Mutations in a nanobody designed against endodeoxyribonuclease RusA

Target, RusA from Hyphomicrobiales (possibly a single domain): MIRLELPFPPSVNAMYANGGNKRGRHKTARYKAWMTEAGYRIKDSHRQGLREYSLSVAVKRPDKRCRDIDNLVKPINDLLQGSGIIKNDSHCEQLTLSWDSTLNCECLVCVEPFQLTSREDDHHGERCQ

Starting nanobody, numbered sequentially along the chain: QVQLVESGGGLVQAGGSLTLSCVASGRTSSIKMLGWFRQAPGKEREFVAAIIIILDSTNYADSVKGRFTISRDDAKNTVYLQMNSLKPEETAVYYCAAAEYYSHYFRERHFAYWGQGTQVTVSS

The two are predicted to dock like this:
């Protein structure tokens, strides 16, 4: 399991600008600043190049505004793919998102290889660690 | 697979200028960083400059800040290094390098693809 404690991510609406509030072609200063800060938290041991993966994201609310939590996923996947943690963000097999007021950080990201559990396969190796 | 081909090296007087070019071909869509390293005789290869593509951010070794400029032409899959105010100590083989992931530390091991190098000689 790869565990990252990240700054609060920008929403997808804060990632792009093109002279209006349309889907832009240019990354915003806020997105670039977040990617830089988050990038410093990545170690070489995190760069596992996972193919199929499970992504768990817990975020602490930064204020009382109504927010769409699913808008926070894209910059996280951009970081994971661009940093070599995952091969391609289209291979996310499971995604869990939650607001969590008990966090000691702004954003907790956990990434693991995705494994299918088969009821037929009872090969009892010591693999479950 | 990515191929990198440098050009623009040569002999220049101290204080002079030179522009290096690097053309990328092959699976260039997998490239996340492009940059330049150099290796002087008897020294280890060292970082010079890089672009992190998605951030459109340029990064420089302290020794070249203010004198070197890295830029990119996306349409041509080409990265450039403009070198001004060249010093004899900058005599080296200059390598174009590409990485399939971002690293903000710009270590040699983070770059998977390398050009053959182009010689730059700065005479005093």
């Amino acid at each position: 399991m790869i565990r990252l404690e990240l700054p609060f991510p920008p929403s997808v609406n804060a990632m792009y600008a093109n002279g209006g509030n349309k889907r832009g072609r240019h990354k915003t200063a806020r997105y670039k600043a977040w990617m830089t800060e988050a990038g410093y938290r990545i170690k070489d041991s995190h760069r596992q190049g996972l193919r199929e993966y499970s992504l768990s994201v817990a975020v602490k609310r930064p204020d009382k505004r109504c927010r769409d939590i699913d808008n926070l996923v894209k910059p996280i996947n951009d970081l994971l793919q661009g940093s070599g943690i995952i091969k391609n963000d289209s291979h996310c097999e499971q995604l869990t998102l939650s607001w969590d007021s008990t966090l000691n950080c702004e954003c907790l990201v956990c990434v693991e290889p995705f494994q299918l559990t088969s009821r037929e396969d009872d090969h009892h190796g010591e693999r479950c660690q | 697979q990515v191929q990198l081909v440098e050009s623009g090296g040569g002999l220049v007087q101290a204080g002079g200028s030179l522009t290096l070019s690097c053309v990328a071909s092959g699976r260039t869509s997998s490239i996340k960083m492009l940059g330049w390293f150099r290796q002087a005789p008897g020294k280890e290869r060292e970082f010079v400059a890089a672009i992190i593509i998605i951030l459109d951010s340029t990064n420089y070794a302290d020794s070249v800040k203010g004198r070197f400029t890295i830029s990119r032409d996306d349409a041509k899959n080409t990265v450039y290094l403009q070198m001004n105010s060249l010093k004899p100590e900058e005599t080296a083989v200059y390598y174009c390098a590409a990485a399939e992931y971002y690293s903000h530390y710009f270590r040699e091991r983070h770059f998977a693809y390398w050009g053959q190098g182009t010689q730059v000689t700065v005479s005093s």

All structures and outcomes were computed by a predictive model, and none was measured in the laboratory.

1. The mutation H104I was made in CDR3 of the starting nanobody, which had no reliably modelled pose and therefore no assignable contacts. The short version for H104I: better predicted binding. I104 lay against G39 and Y40 on a target helix. Glycine leaves the helix surface exposed, and a nonpolar side chain may have covered it and the neighbouring ring better than histidine could. This variant became the working design.

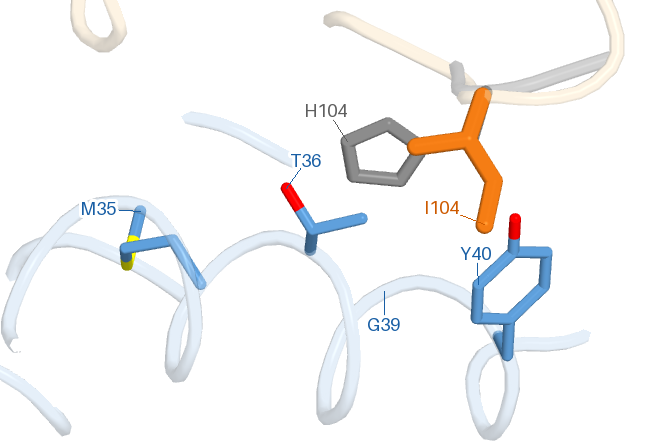
H104I near target M35, T36, G39 and Y40, with the old side chain in gray, the new one in orange and target residues in blue. Here and below, any dashes link polar atoms that lie close in one sampled model; the text goes by what most predictions agree on, which may be fewer bonds.

2. Y102W changed a CDR3 tyrosine that rested on target M35 and G82, its backbone hydrogen-bonding to R47 and to the backbone of G82. Predicted binding after Y102W was greatly improved. W102 retained these interactions and also reached target G39 and L79, while binder I54 and L55 gained contact with target Y31 and K32, respectively. The larger indole probably filled the space between the helical segments more completely. The mutation was carried forward.

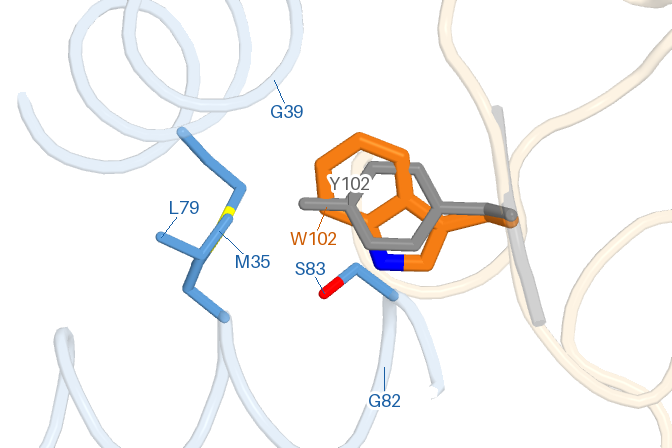
Y102W beside target M35, G39, L79, G82 and S83.

3. Y101R replaced the adjacent CDR3 tyrosine, which lay against target R47, S83 and G84. From what the model said, Y101R likely diminished binding severely. The variant could not be placed reliably on the target. Arginine may have both removed a flat packing surface and brought positive charge too near target R47. Y101 was retained.

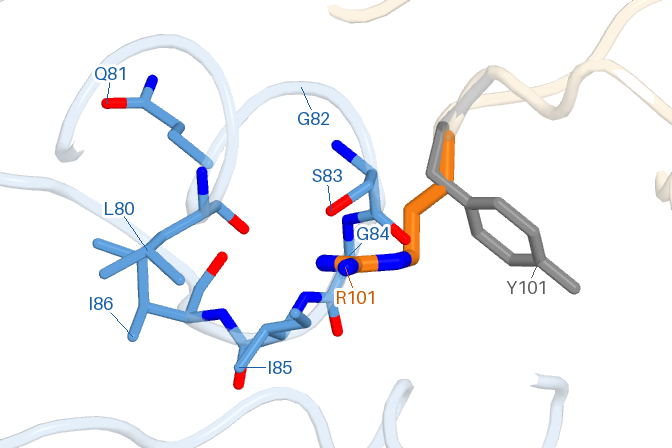
Y101R superimposed on the working design's pose, near target residues L80 to I86.

4. L55Y and D56K in CDR2 were combined with R109T in CDR3. Binder L55 had packed against target K32 and M35, D56 had grazed target K32, and R109 had formed a salt bridge with target D44. In short, the variant carrying all three was predicted to bind much worse. No dependable pose emerged. Added bulk at 55, a lysine facing another lysine and the removal of a salt bridge were all plausible causes, but they could not be separated. None of the mutations was kept.

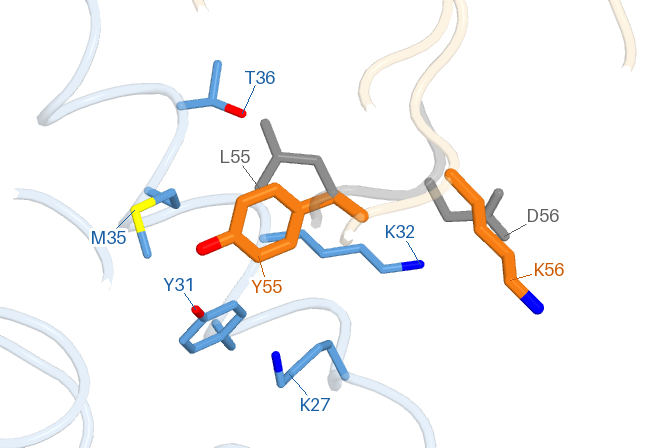
L55Y and D56K superimposed on the working design's pose, near target K27, Y31, K32, M35 and T36.

5. S103Q lengthened a CDR3 residue that hydrogen-bonded to R47, in a target loop. Modelled binding after S103Q was reduced. Q103 lay against R47 without that hydrogen bond. Two others also disappeared, from the binder's W102 backbone to target R47 and from binder Y105 to the backbone of target Y40. The longer side chain may have disturbed the local geometry, and the working design kept its serine.

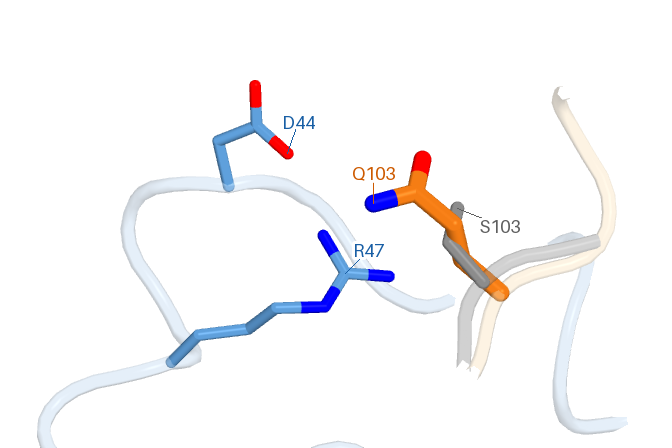
S103Q beside target D44 and R47.

6. K32R exchanged the binder's own K32, a CDR1 residue in marginal contact with target G82. According to the model, K32R likely had little or no effect on binding. R32 brushed target Q81 as well as G82, but only lightly. A swap that preserved charge at the edge of the interface presumably altered little, and it was not adopted.

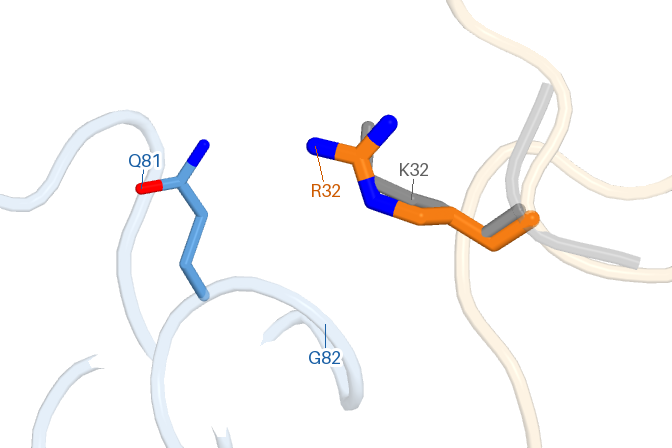
Binder mutation K32R beside target Q81 and G82.

7. S103D put an acidic residue in place of the CDR3 serine that hydrogen-bonded to target R47. The short version for S103D: better predicted binding. D103 formed a salt bridge with R47. Binder R107 gained another with target D44, although it also came near the like-charged R47, and binder Y105 lost its hydrogen bond to the target Y40 backbone. A short carboxylate paired with the arginine apparently outweighed these costs. The variant became the working design.

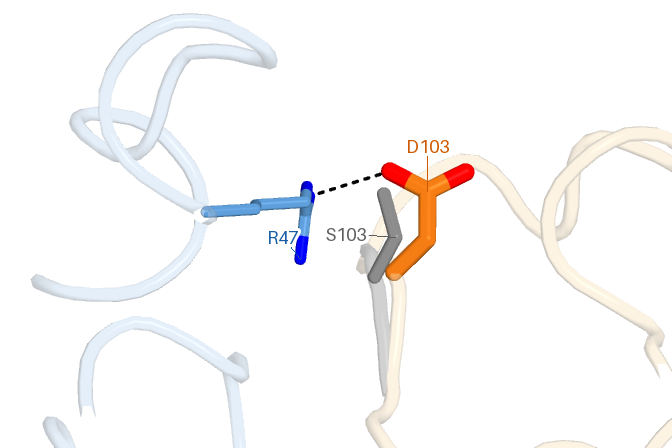
S103D beside target R47.

8. I104Y introduced an aromatic ring where the CDR3 isoleucine sat against target T36, G39 and Y40. Predicted binding after I104Y fell sharply. Y104 touched the same residues, and binder W102 gained a hydrogen bond to the target G82 backbone. Binder R107 moved away from target R47, while binder H110 lost its hydrogen bond to target D44. These mixed changes did not explain so large a drop, though the ring may have been too bulky to sit well against the helix. I104 was retained.

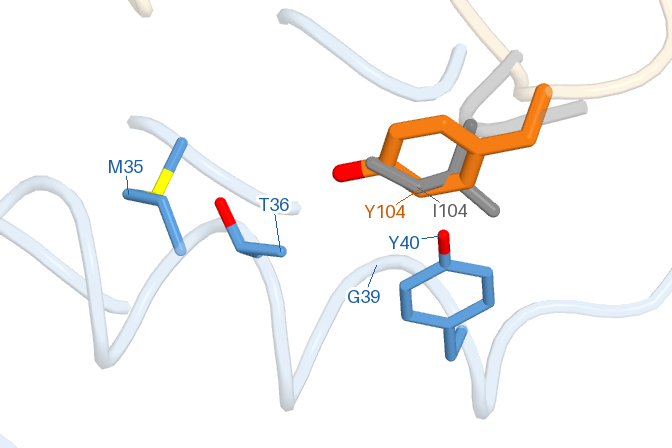
I104Y beside target M35, T36, G39 and Y40.

9. I104H, Y105R and H110N were made together in CDR3. I104 had contacted target T36, G39 and Y40, Y105 had leaned on Y40, and H110 had hydrogen-bonded to D44. The model indicated that the combination likely diminished binding. H104 kept the isoleucine's partners and added a hydrogen bond to the T36 backbone. R105 formed a salt bridge with D44 but approached the positive R47, and N110 made no persistent contact. Binder D103 now packed against R47 and lay near the like-charged D44. The new polar bonds seemingly failed to offset the repulsions and losses, although no single mutation could be blamed. The set was discarded.

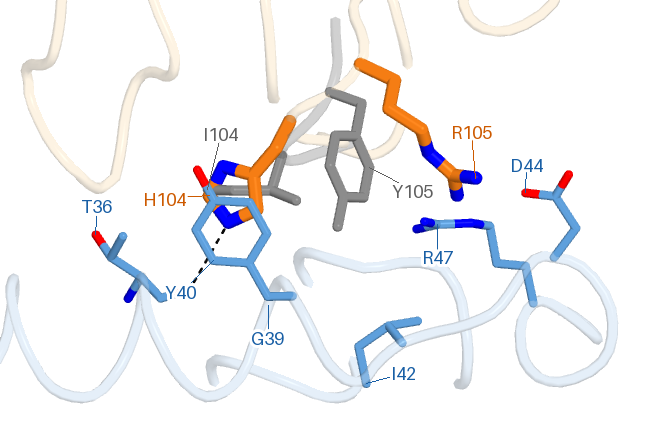
I104H and Y105R beside target T36, G39, Y40, I42, D44 and R47.

10. L55H altered the CDR2 leucine that lay on K32 and M35 of a target helix. In brief, the L55H variant was predicted to bind worse. H55 kept both contacts and added target Y31, while binder H110 lost its hydrogen bond to target D44. The polar imidazole was perhaps a poorer match for methionine and the aliphatic stem of lysine, despite its wider reach. The working design was unchanged.

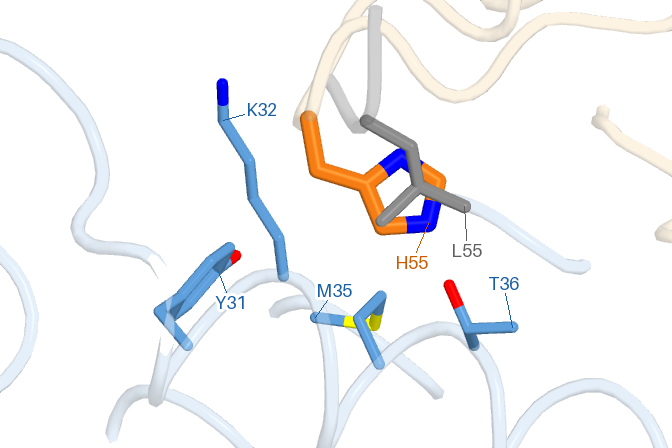
L55H beside target Y31, K32, M35 and T36.

11. W102T shortened the CDR3 residue that spanned target M35, G39, L79 and G82 and made backbone hydrogen bonds to R47 and G82. Expected binding after W102T was greatly reduced. The model no longer settled on a pose. Threonine could in principle make the same backbone bonds, so the missing indole packing was the likelier cause. W102 stayed.

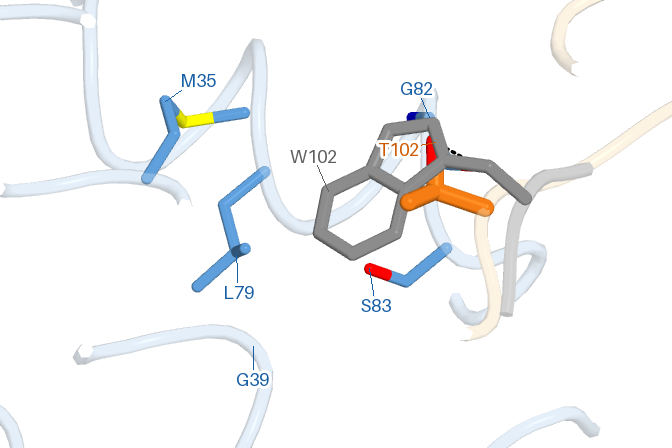
W102T with target M35, G39, L79, G82 and S83.

12. D56P replaced a CDR2 aspartate that only skimmed target K32. From what the model said, D56P likely diminished binding. P56 made the same faint contact, so the contacts offered no explanation. Proline may have constrained the loop unfavorably, or the negative charge near the lysine may have been useful. The mutation was not kept.

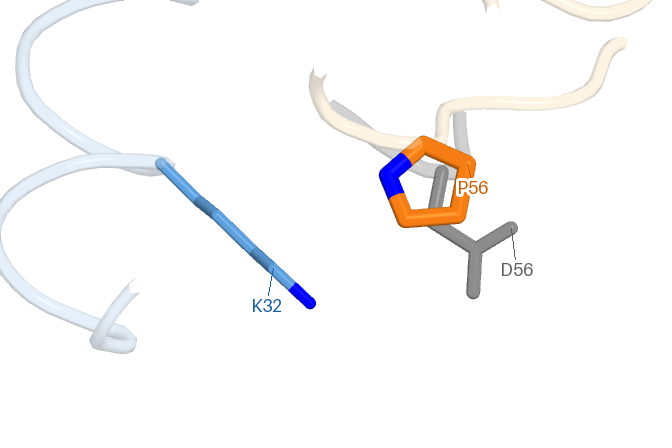
D56P beside target K32.

13. Y105R was made alone, at the CDR3 position that rested on target Y40. The short version for Y105R: no real change in predicted binding. R105 still packed against Y40 and added a hydrogen bond to its backbone, so the long side chain apparently stood in adequately for the ring. This suggested that the decline in variant 9 involved I104H, H110N or an interplay among the mutations. The working design kept Y105.

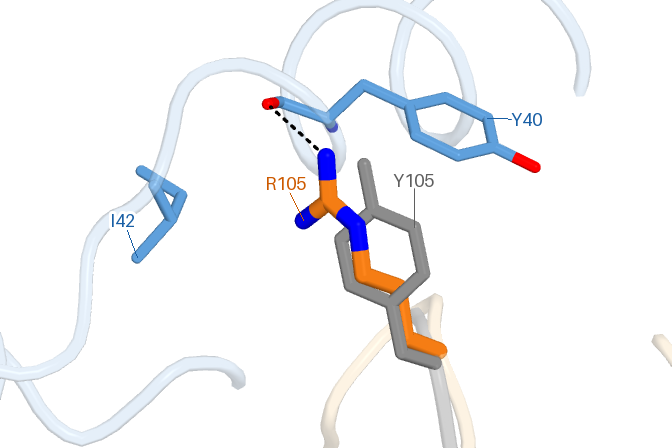
Y105R beside target Y40 and I42.

14. W102Y restored the original CDR3 tyrosine in place of the tryptophan that covered target M35, G39, L79 and G82. Modelled binding after W102Y dropped steeply. Y102 preserved the backbone hydrogen bonds to R47 and G82 and the packing on M35 and G82, but it did not reach G39 or L79. Binder L55 also lost target K32. This mirrored variant 2 and implied that the size of the indole mattered beyond aromatic character alone. W102 was retained.

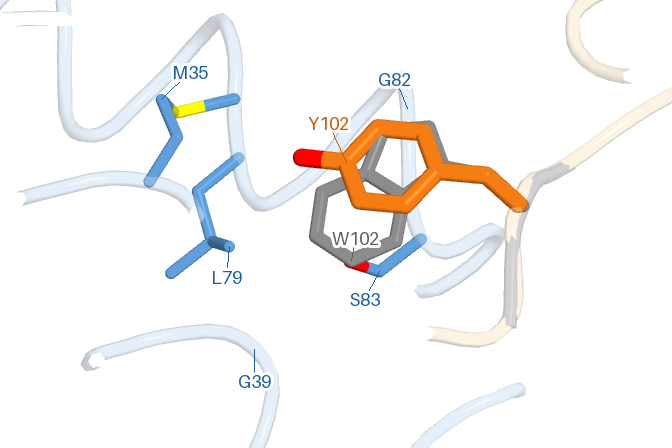
W102Y beside target M35, G39, L79, G82 and S83.

15. L55I and S57K in CDR2 were combined with A99G in CDR3. L55 had packed against target K32 and M35, whereas S57 and A99 had no lasting contact with the target. According to the model, the combination likely enhanced binding. I55 added target Y31 to the leucine's partners, K57 reached target T36, and binder I54 gained contact with target D78. G99 remained out of contact. Broader CDR2 coverage may have helped, as might a subtle change in CDR3 shape, but no mutation could be credited individually. All three entered the working design.

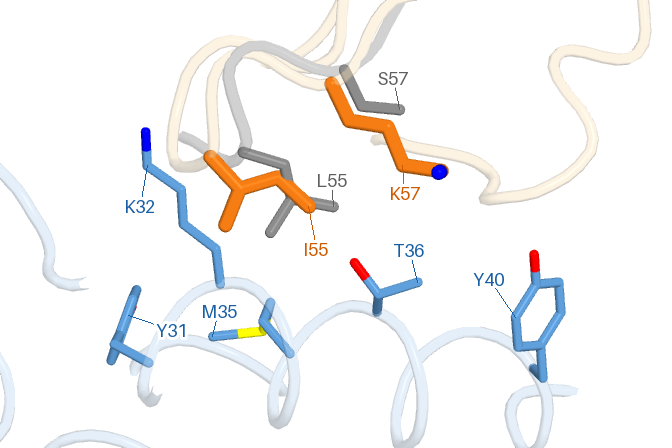
L55I and S57K beside target Y31, K32, M35, T36 and Y40.

16. D103N substituted an amide for the CDR3 carboxylate that formed a salt bridge with target R47. In short, D103N brought much worse predicted binding. The variant had no reliable pose. Because the two residues are nearly the same size, the result pointed to the importance of charge. Neutral serine had supported a pose in earlier designs, however, so the amide itself may also have fitted poorly. D103 was kept.

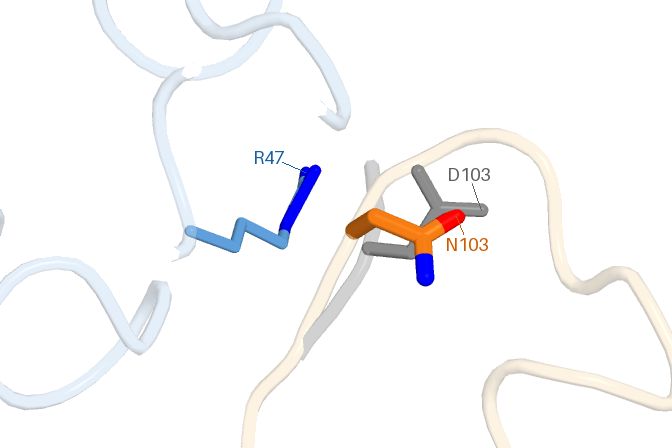
D103N with target R47.

17. Y105H placed a smaller ring at the CDR3 position lying against target Y40. Predicted binding after Y105H was essentially unchanged. H105 maintained that contact. Together with variant 13, this suggested that several side chains could provide the packing needed here. The mutation was not carried forward.

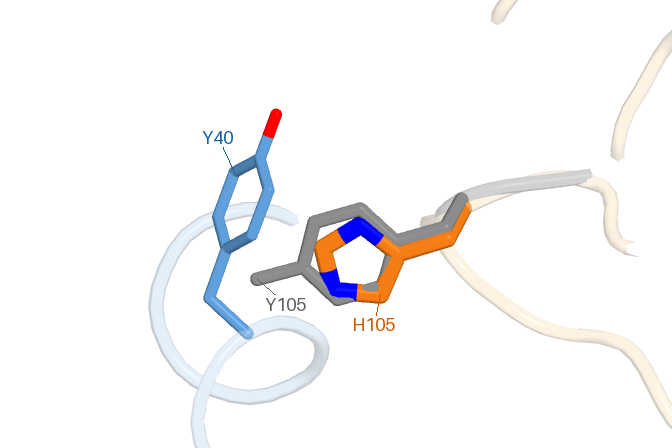
Y105H beside target Y40.

18. Y101S removed the CDR3 ring that contacted target R47, S83 and G84. The model indicated that Y101S likely diminished binding greatly. S101 touched only S83. In CDR2, I54 lost target D78, I55 exchanged target Y31 for T36, and K57 lost T36. New contacts, a salt bridge from binder D56 to target K32 and packing of binder H110 on target R47, did not make up the difference. The tyrosine probably helped to set the position of the whole nanobody, consistent with variant 3, and it was retained.

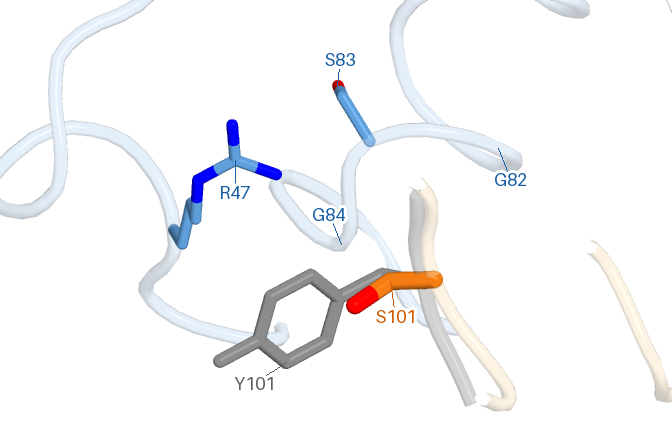
Y101S beside target R47, G82, S83 and G84.

The best design overall was variant 15, which carried L55I, S57K, A99G, Y102W, S103D and H104I. It had a confidently modelled interface and was predicted to bind far better than the starting nanobody.

Final sequence: QVQLVESGGGLVQAGGSLTLSCVASGRTSSIKMLGWFRQAPGKEREFVAAIIIIIDKTNYADSVKGRFTISRDDAKNTVYLQMNSLKPEETAVYYCAAGEYWDIYFRERHFAYWGQGTQVTVSS

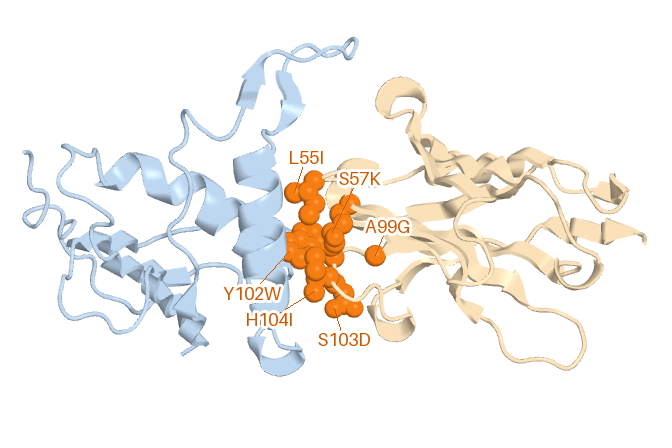
The final complex, with the target in pale blue, the binder in pale orange and side chains that differ from the start as orange spheres.

The predictions favored an interface carried by binder positions 101 to 104 of CDR3. They called for tyrosine at 101 against target R47, S83 and G84, and for tryptophan at 102 across M35, G39, L79 and G82, with backbone hydrogen bonds to R47 and G82. They also preferred aspartate at 103, paired with R47, and a compact hydrophobic residue, isoleucine, at 104 over T36, G39 and Y40.

Around this core, the favored design set aliphatic residues at binder 54 and 55 against the target helix bearing Y31, K32 and M35, with binder K57 on T36. Binder R107, R109 and H110 engaged target D44, although their individual contributions were not isolated. Binder position 105 tolerated tyrosine, arginine or histidine, and binder position 32 tolerated lysine or arginine.

The predictions argued against arginine or serine at 101, smaller residues at 102, amides at 103, tyrosine at 104, histidine at 55 and proline at 56. An added contact or hydrogen bond did not by itself bring better predicted binding, and matching shape and charge at the core appeared to matter more.